The target is an Orf172 DNA-binding domain-containing protein, named for bacteriophage T5.

Target sequence: MNLYLYILVDPDKTSRCKVGITKNPDQRIKAYKTANPECYFSVVYIIPDRVHEKKVLSLLKEIFTVKSEYVHSSPKIVQNIIEGYLDDNEIDY

The site spans helical residues L59, E62, I63, K76, I77, N80, I81, G84 and D88, and loop residues F64, S73 and S74. The binder is a nanobody, numbered sequentially along its chain.

Starting binder: QVQLQESGGGLVQAGGSLRLSCAASGSEVANSVMTWYRQAPGKQREWVATMTKDGLIDYASSVEGRFTLSRDNAKNTVYLQMNSLKPEDTAVYYCNLYRSGRSYWGQGTQVTVSS

Folding the sequences together gives this model.
């Protein structure tokens, strides 16, 4: 069973995005779409365990304002920073 | 040992321009996430702009369109060009270098915008 790290985007609010974790991305996006049909995952990564979510969120909190896993920067910037972390930890994506 | 030296601050009238520099040694700006923050007296430190190691840039909404972040890898330096300055931009500006789980800070440079 895989663990997934995702970036959730609301296309009407692209100055922020949510970083989250799930065991089932297909089910998770359906739950989000119930409240907002326009939202989507811009990226989904397989990660080996929950420690990487914690470390990624800690990294993002050092750089940006983060409230309830919402990062106050664009999804593209957040993606680039997360991918730098994954590279440093030799996690394929 | 990583060191950051900010410069270019000063006193300027509203509507004016300043260019801040952050010269790094002991680590490469090209391989780092470079961020400017600012802190006004009695206020929390505020994020201003970030450049990723791949050169992607984002700005706080309060400065977008007025400030431009750039870097010169040969000089190991990042710049913050600040145009159309407002009294609200008055603060100490700090440069931060983030690489491999560690942050490094400069001492800051004072920017004062008079009305």
């Amino acid at each position: 069973m895989n663990l997934y790290l995702y970036i959730l985007v609301d296309p009407d609010k692209t100055s922020r995005c949510k970083v989250g974790i799930t065991k089932n991305p297909d089910q998770r996006i359906k739950a989000y779409k119930t409240a907002n049909p326009e939202c989507y995952f811009s990226v989904v990564y397989i990660i080996p365990d929950r420690v990487h979510e914690k470390k990624v969120l800690s990294l993002l909190k050092e750089i940006f304002t983060v409230k309830s896993e919402y990062v106050h920067s664009s999804p593209k910037i957040v993606q680039n920073i997360i991918e730098g972390y994954l590279d440093d930890n030799e996690i394929d994506y | 040992q990583v060191q950051l030296q900010e410069s270019g601050g000063g006193l300027v009238q509203a509507g004016g321009s300043l260019r801040l520099s952050c010269a790094a040694s002991g680590s490469e700006v090209a391989n780092s996430v470079m961020t400017w923050y600012r802190q006004a007296p009695g206020k929390q430190r505020e994020w201003v702009a970030t450049m990723t190691k791949d050169g992607l840039i984002d700005y706080a909404s309060s400065v977008e369109g007025r400030f431009t972040l750039s870097r010169d890898n040969a000089k190991n330096t990042v710049y913050l060009q600040m145009n159309s300055l407002k009294p609200e931009d008055t603060a100490v500006y700090y440069c931060n270098l983030y690489r491999s789980g560690r942050s490094y800070w400069g001492q800051g440079t004072q920017v004062t915008v008079s009305s």

Nothing here is measured: every structure and every effect on binding is a model's prediction. Each trial mutates the binder and is compared with the parent sequence, the best design so far.

## Trial 1

Problem: In CDR3, Y98 rests against target L59, and S100 grazes target D88. How do Y to I at position 98 and S to L at position 100 alter recognition?

Solution: Predicted recognition improves, and this becomes the parent sequence. I98 contacts target L59, E62 and I63, L100 leans on D88, and binder K53 gains a salt bridge to D88. Closer nonpolar packing and charge pairing probably both help.

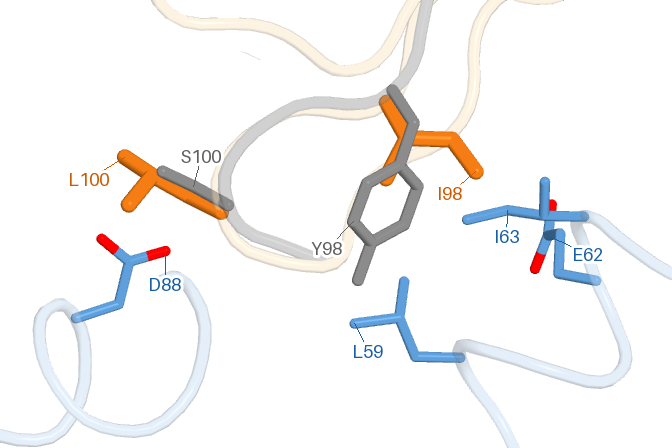
Y98I and S100L near target L59, E62, I63 and D88, with old side chains gray, new ones orange and target residues blue. Here and below, any dashes link polar atoms that lie close in one sampled model; the discussion ignores those that don't recur across predictions.

## Trial 2

Problem: In CDR2, D54 hydrogen-bonds to target N80, while D58 bonds to target S73 and S74 and touches I77. Do D to G at position 54 and D to E at position 58 outperform the parent sequence?

Solution: No, predicted performance is on par, so the parent sequence stays. G54 bonds to N80 through its backbone and E58 keeps the serine bonds, which may explain the tolerance.

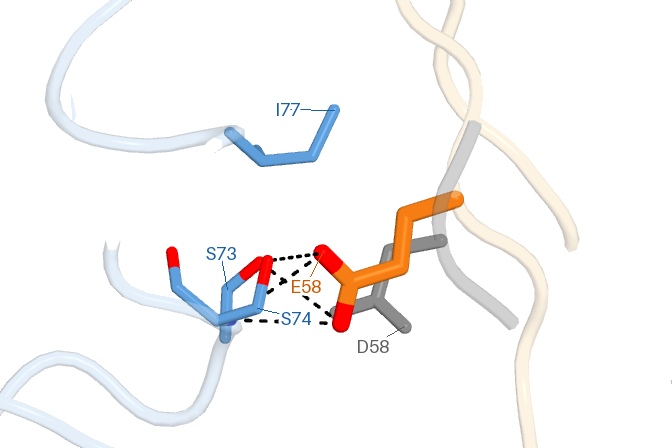
D58E beside target S73, S74 and I77.

## Trial 3

Problem: CDR2's K53 pairs with target D88, and D58 with the target serines. Do K to S at position 53 and D to E at position 58 leave binding unchanged?

Solution: No, predicted binding falls sharply, and the model cannot place the binder reliably. Since E58 is tolerated in trial 2, losing lysine's positive charge is the likelier cause.

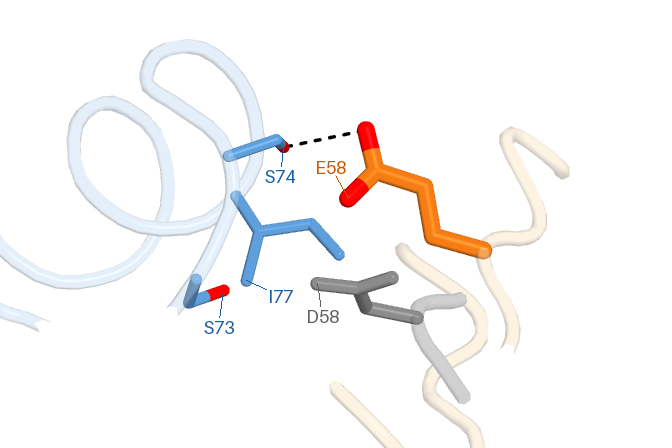
D58E with target S73, S74 and I77.

## Trial 4

Problem: D58 bonds to the target serines, and L100 lies against target D88. Is the binder improved by D to F at position 58 and L to Y at position 100?

Solution: It appears not; predicted binding is far worse, with no dependable docking. Phenylalanine cannot replace the carboxylate's hydrogen bonds, though either new ring could be responsible.

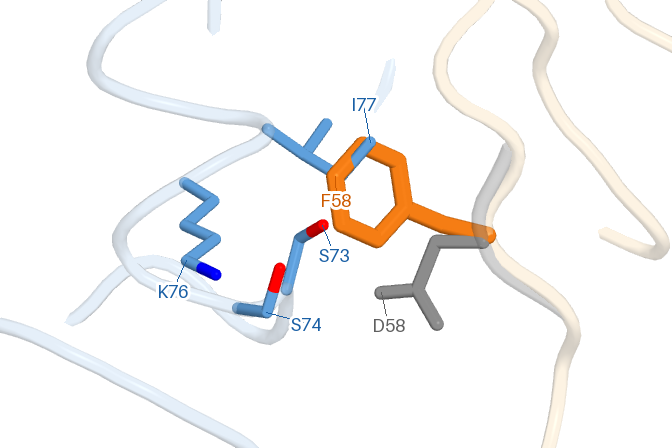
D58F, laid onto the parent pose, near target S73, S74, K76 and I77.

## Trial 5

Problem: In CDR2, T50 touches target I63 and F64, and I57 skims target I77. After T to V at position 50 and I to L at position 57, does binding go down?

Solution: Yes, it is predicted to drop. V50 keeps F64 but loses I63, while L57 remains peripheral. Reduced packing may contribute, but neither mutation is tested alone.

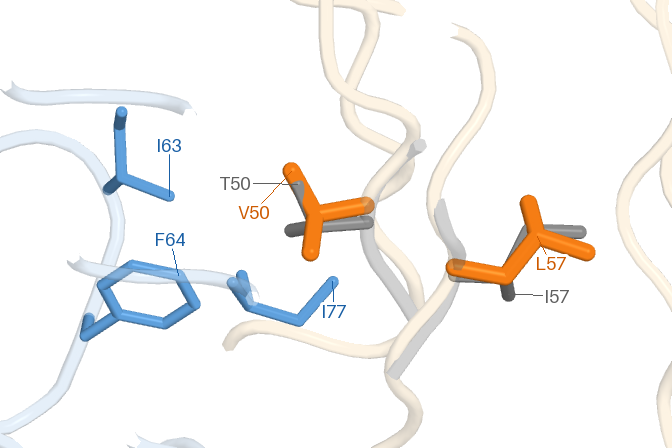
T50V and I57L near target I63, F64 and I77.

## Trial 6

Problem: D54 bonds to target N80, and L100 meets target D88. Do D to G at position 54 and L to E at position 100 improve complementarity?

Solution: No, predicted binding worsens. G54 again bonds to N80 through its backbone, but E100 hardly reaches D88. Repulsion between these acids is a plausible cause.

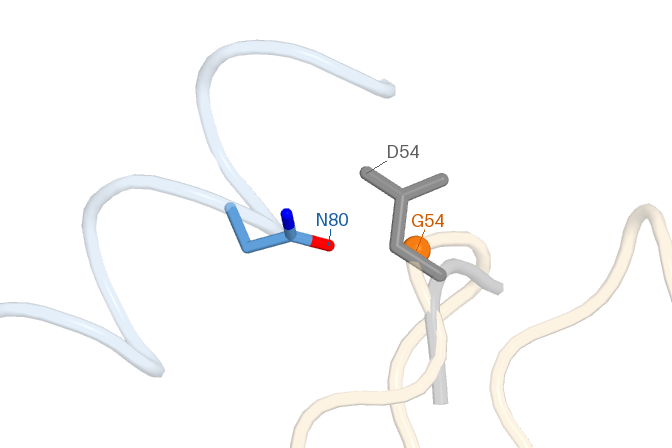
D54G beside target N80.

## Trial 7

Problem: CDR1's V33 grazes target I63, and CDR3's R102 makes no lasting contact. How do V to I at position 33 and R to V at position 102 alter recognition?

Solution: Predicted recognition improves, and both mutations join the parent sequence. I33 nestles against target I63 and I81, perhaps filling hydrophobic space. V102 has no stable contact either, but an indirect contribution remains possible.

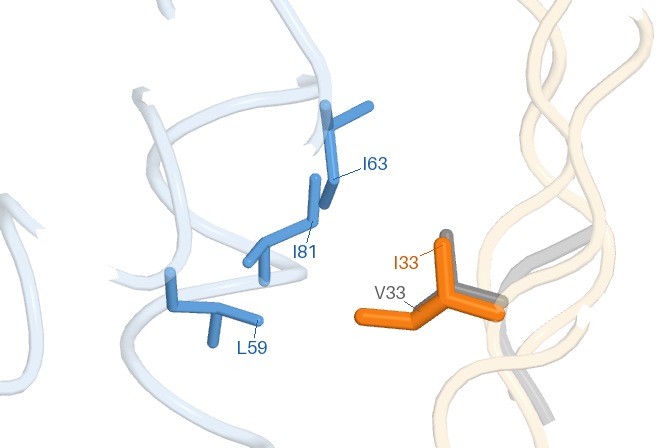
V33I near target L59, I63 and I81.

## Trial 8

Problem: D54 and D58 still bond to target N80 and the serines, respectively. Do D to G at position 54 and D to E at position 58 outperform this new parent sequence?

Solution: No, predicted performance is on par, and neither is kept. The polar links survive, while binder L56 gains target I77 and K53 loses its packing against G84, changes that may offset each other.

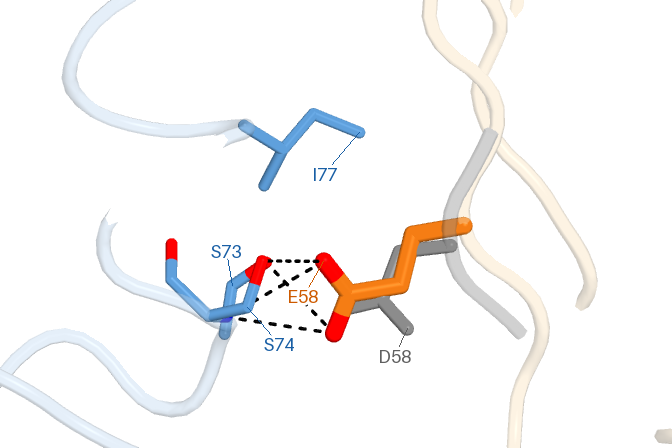
D58E alongside target S73, S74 and I77.

## Trial 9

Problem: K53 now engages target G84 as well as D88, and D58 holds the serines. Do K to S at position 53 and D to E at position 58 leave binding unchanged?

Solution: No, predicted binding drops steeply. E58 retains the serine bonds, but S53 makes no steady contact, and binder T50 loses target I63 and F64. Comparison with trial 8 again points to the missing lysine.

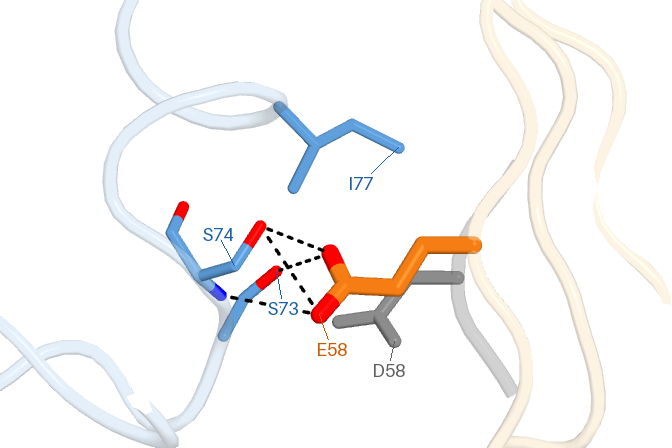
D58E facing target S73, S74 and I77.

## Trial 10

Problem: I33 touches target I63 and I81, while CDR2's T52 sits against target I77 and I81 and bonds to N80. Is the binder improved by I to F at position 33 and T to M at position 52?

Solution: It appears not; predicted binding is much worse, and the binder's placement becomes uncertain. The larger side chains may crowd the interface, and methionine lacks threonine's hydroxyl.

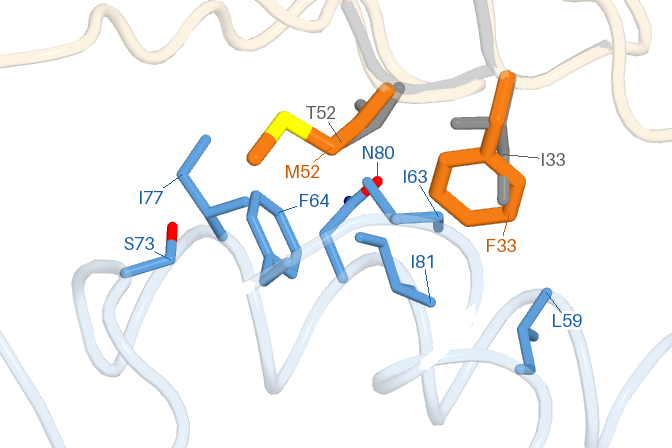
T52M and I33F, laid onto the parent pose, near target I63, I77, N80 and I81.

## Trial 11

Problem: K53 engages target G84 and D88, and CDR3's S103 hydrogen-bonds to target E62. After K to L at position 53 and S to V at position 103, does binding go down?

Solution: Yes, markedly in the prediction. L53 only brushes target N80, V103 touches E62 without bonding, and binder I98 loses E62. Greasy side chains probably serve these acidic partners poorly.

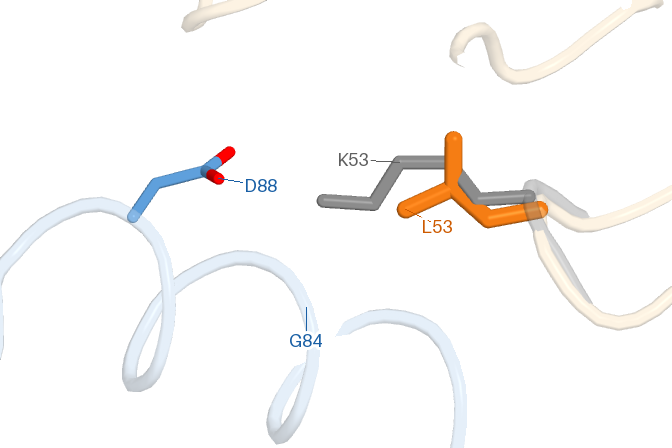
K53L with target G84 and D88.

## Trial 12

Problem: T50 touches target I63 and F64, and S103 bonds to target E62. Do T to M at position 50 and S to H at position 103 improve complementarity?

Solution: No, predicted binding worsens greatly. M50 additionally reaches target I77 and I81, and H103 bonds to E62. However, binder I98 loses E62 and D58 loses its bond to the S74 backbone, so the added bulk may displace neighbours.

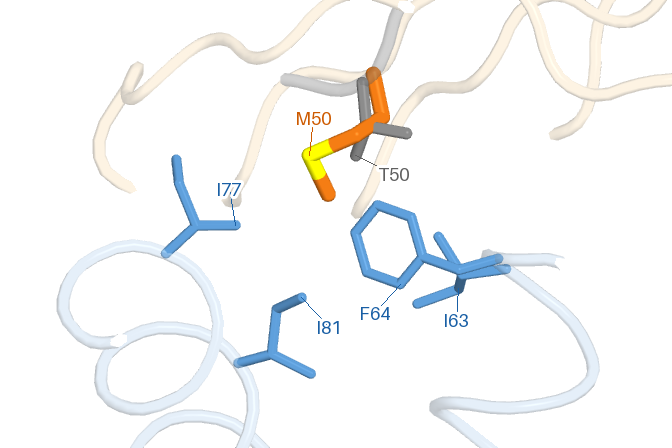
T50M among target I63, F64, I77 and I81.

## Trial 13

Problem: I33 touches target I63 and I81, and D54 bonds to target N80. How do I to V at position 33 and D to Y at position 54 alter recognition?

Solution: Predicted recognition is about the same, so the parent sequence stays. V33 loses I81, and D58 loses its S74 backbone bond. Y54 lies along target N80 and G84 and bonds to D87, possibly compensating.

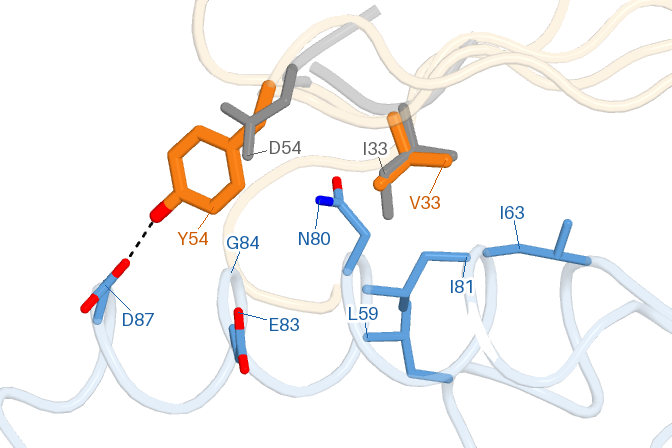
D54Y and I33V near target I63, N80, I81, G84 and D87.

## Trial 14

Problem: D54 bonds to target N80, and S103 to target E62. Do D to L at position 54 and S to H at position 103 outperform the parent sequence?

Solution: No, the variant is predicted to underperform badly. L54 touches N80 without bonding. H103 keeps its bond, but I98 again loses E62, suggesting that histidine disturbs CDR3 packing.

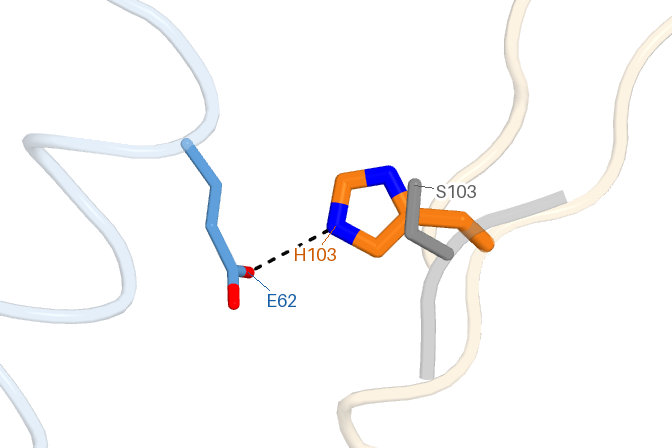
S103H beside target E62.

## Trial 15

Problem: D54 bonds to target N80, and I57 skims target I77. Do D to I at position 54 and I to L at position 57 leave binding unchanged?

Solution: No, predicted binding goes down. I54 touches N80 but forms no hydrogen bond, a possible cost. L57 also appears in the weaker design of trial 5, though its faint contact with I77 offers no explanation.

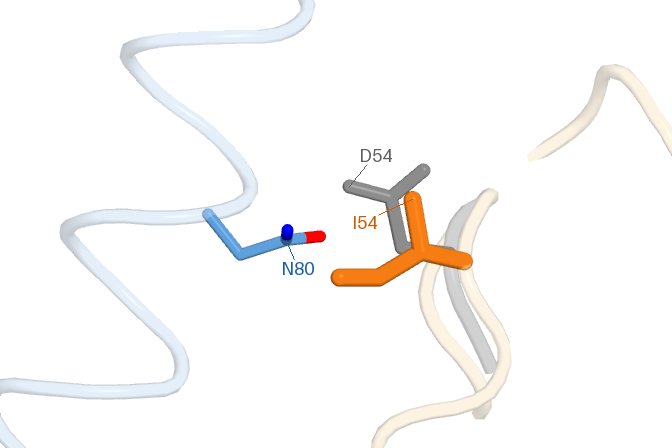
D54I beside target N80.

## Trial 16

Problem: CDR1's T35 grazes target I63, and L100 leans on target D88. Is the binder improved by T to I at position 35 and L to G at position 100?

Solution: It appears not; predicted binding is far worse. I35 meets I63, but binder T50 loses it, and G100 scarcely touches D88. Crowding at I63 or the loss of leucine's packing could be responsible.

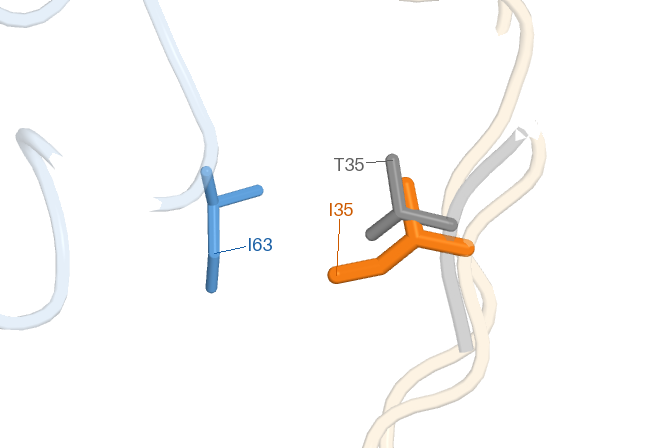
T35I beside target I63.

## Trial 17

Problem: CDR2's L56 lies against target K76 and N80, and D58 bonds to the serines. After L to H at position 56 and D to L at position 58, does binding go down?

Solution: Yes, predicted binding falls heavily, and no reliable pose emerges. As in trial 4, position 58 loses its hydrogen-bonding group, although H56 may also contribute.

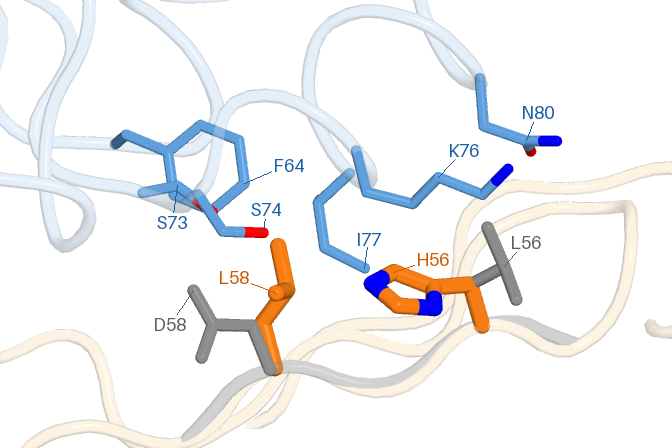
D58L and L56H, laid onto the parent pose, near target S73, S74, K76, I77 and N80.

## The resulting design

The best design comes from trial 7 and carries I33, I98, L100 and V102. It is predicted to bind far better than the start, with a confidently modelled interface.

Final binder: QVQLQESGGGLVQAGGSLRLSCAASGSEVANSIMTWYRQAPGKQREWVATMTKDGLIDYASSVEGRFTLSRDNAKNTVYLQMNSLKPEDTAVYYCNLIRLGVSYWGQGTQVTVSS

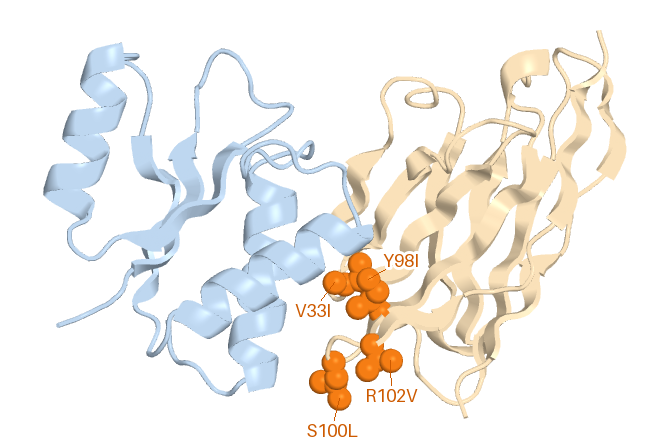
The final complex, with the target pale blue, the binder pale orange and side chains that differ from the start as orange spheres.

## What this target wants

The predictions favor moderately sized side chains against the target's hydrophobic patch of L59, I63, F64, I77 and I81: binder I33, I98, T50 and T52. In the framework, W47 covers target F64 and Y37 bonds to the backbone of E62 and I63.

Around that patch, they favor binder K53 and L100 at target D88, an acid at position 58 for S73 and S74, small polar S103 for E62, and L56 against K76 and N80. Position 54 is more flexible, with aspartate, glycine and tyrosine each retaining a hydrogen bond to the target.

Because mutations come in pairs, individual effects remain inferences. Still, the predictions argue against removing K53, placing an acid at 100, putting purely nonpolar side chains at 54 or 58, and adding bulk at 35, 50, 52 or 103, even when that bulk makes new contacts.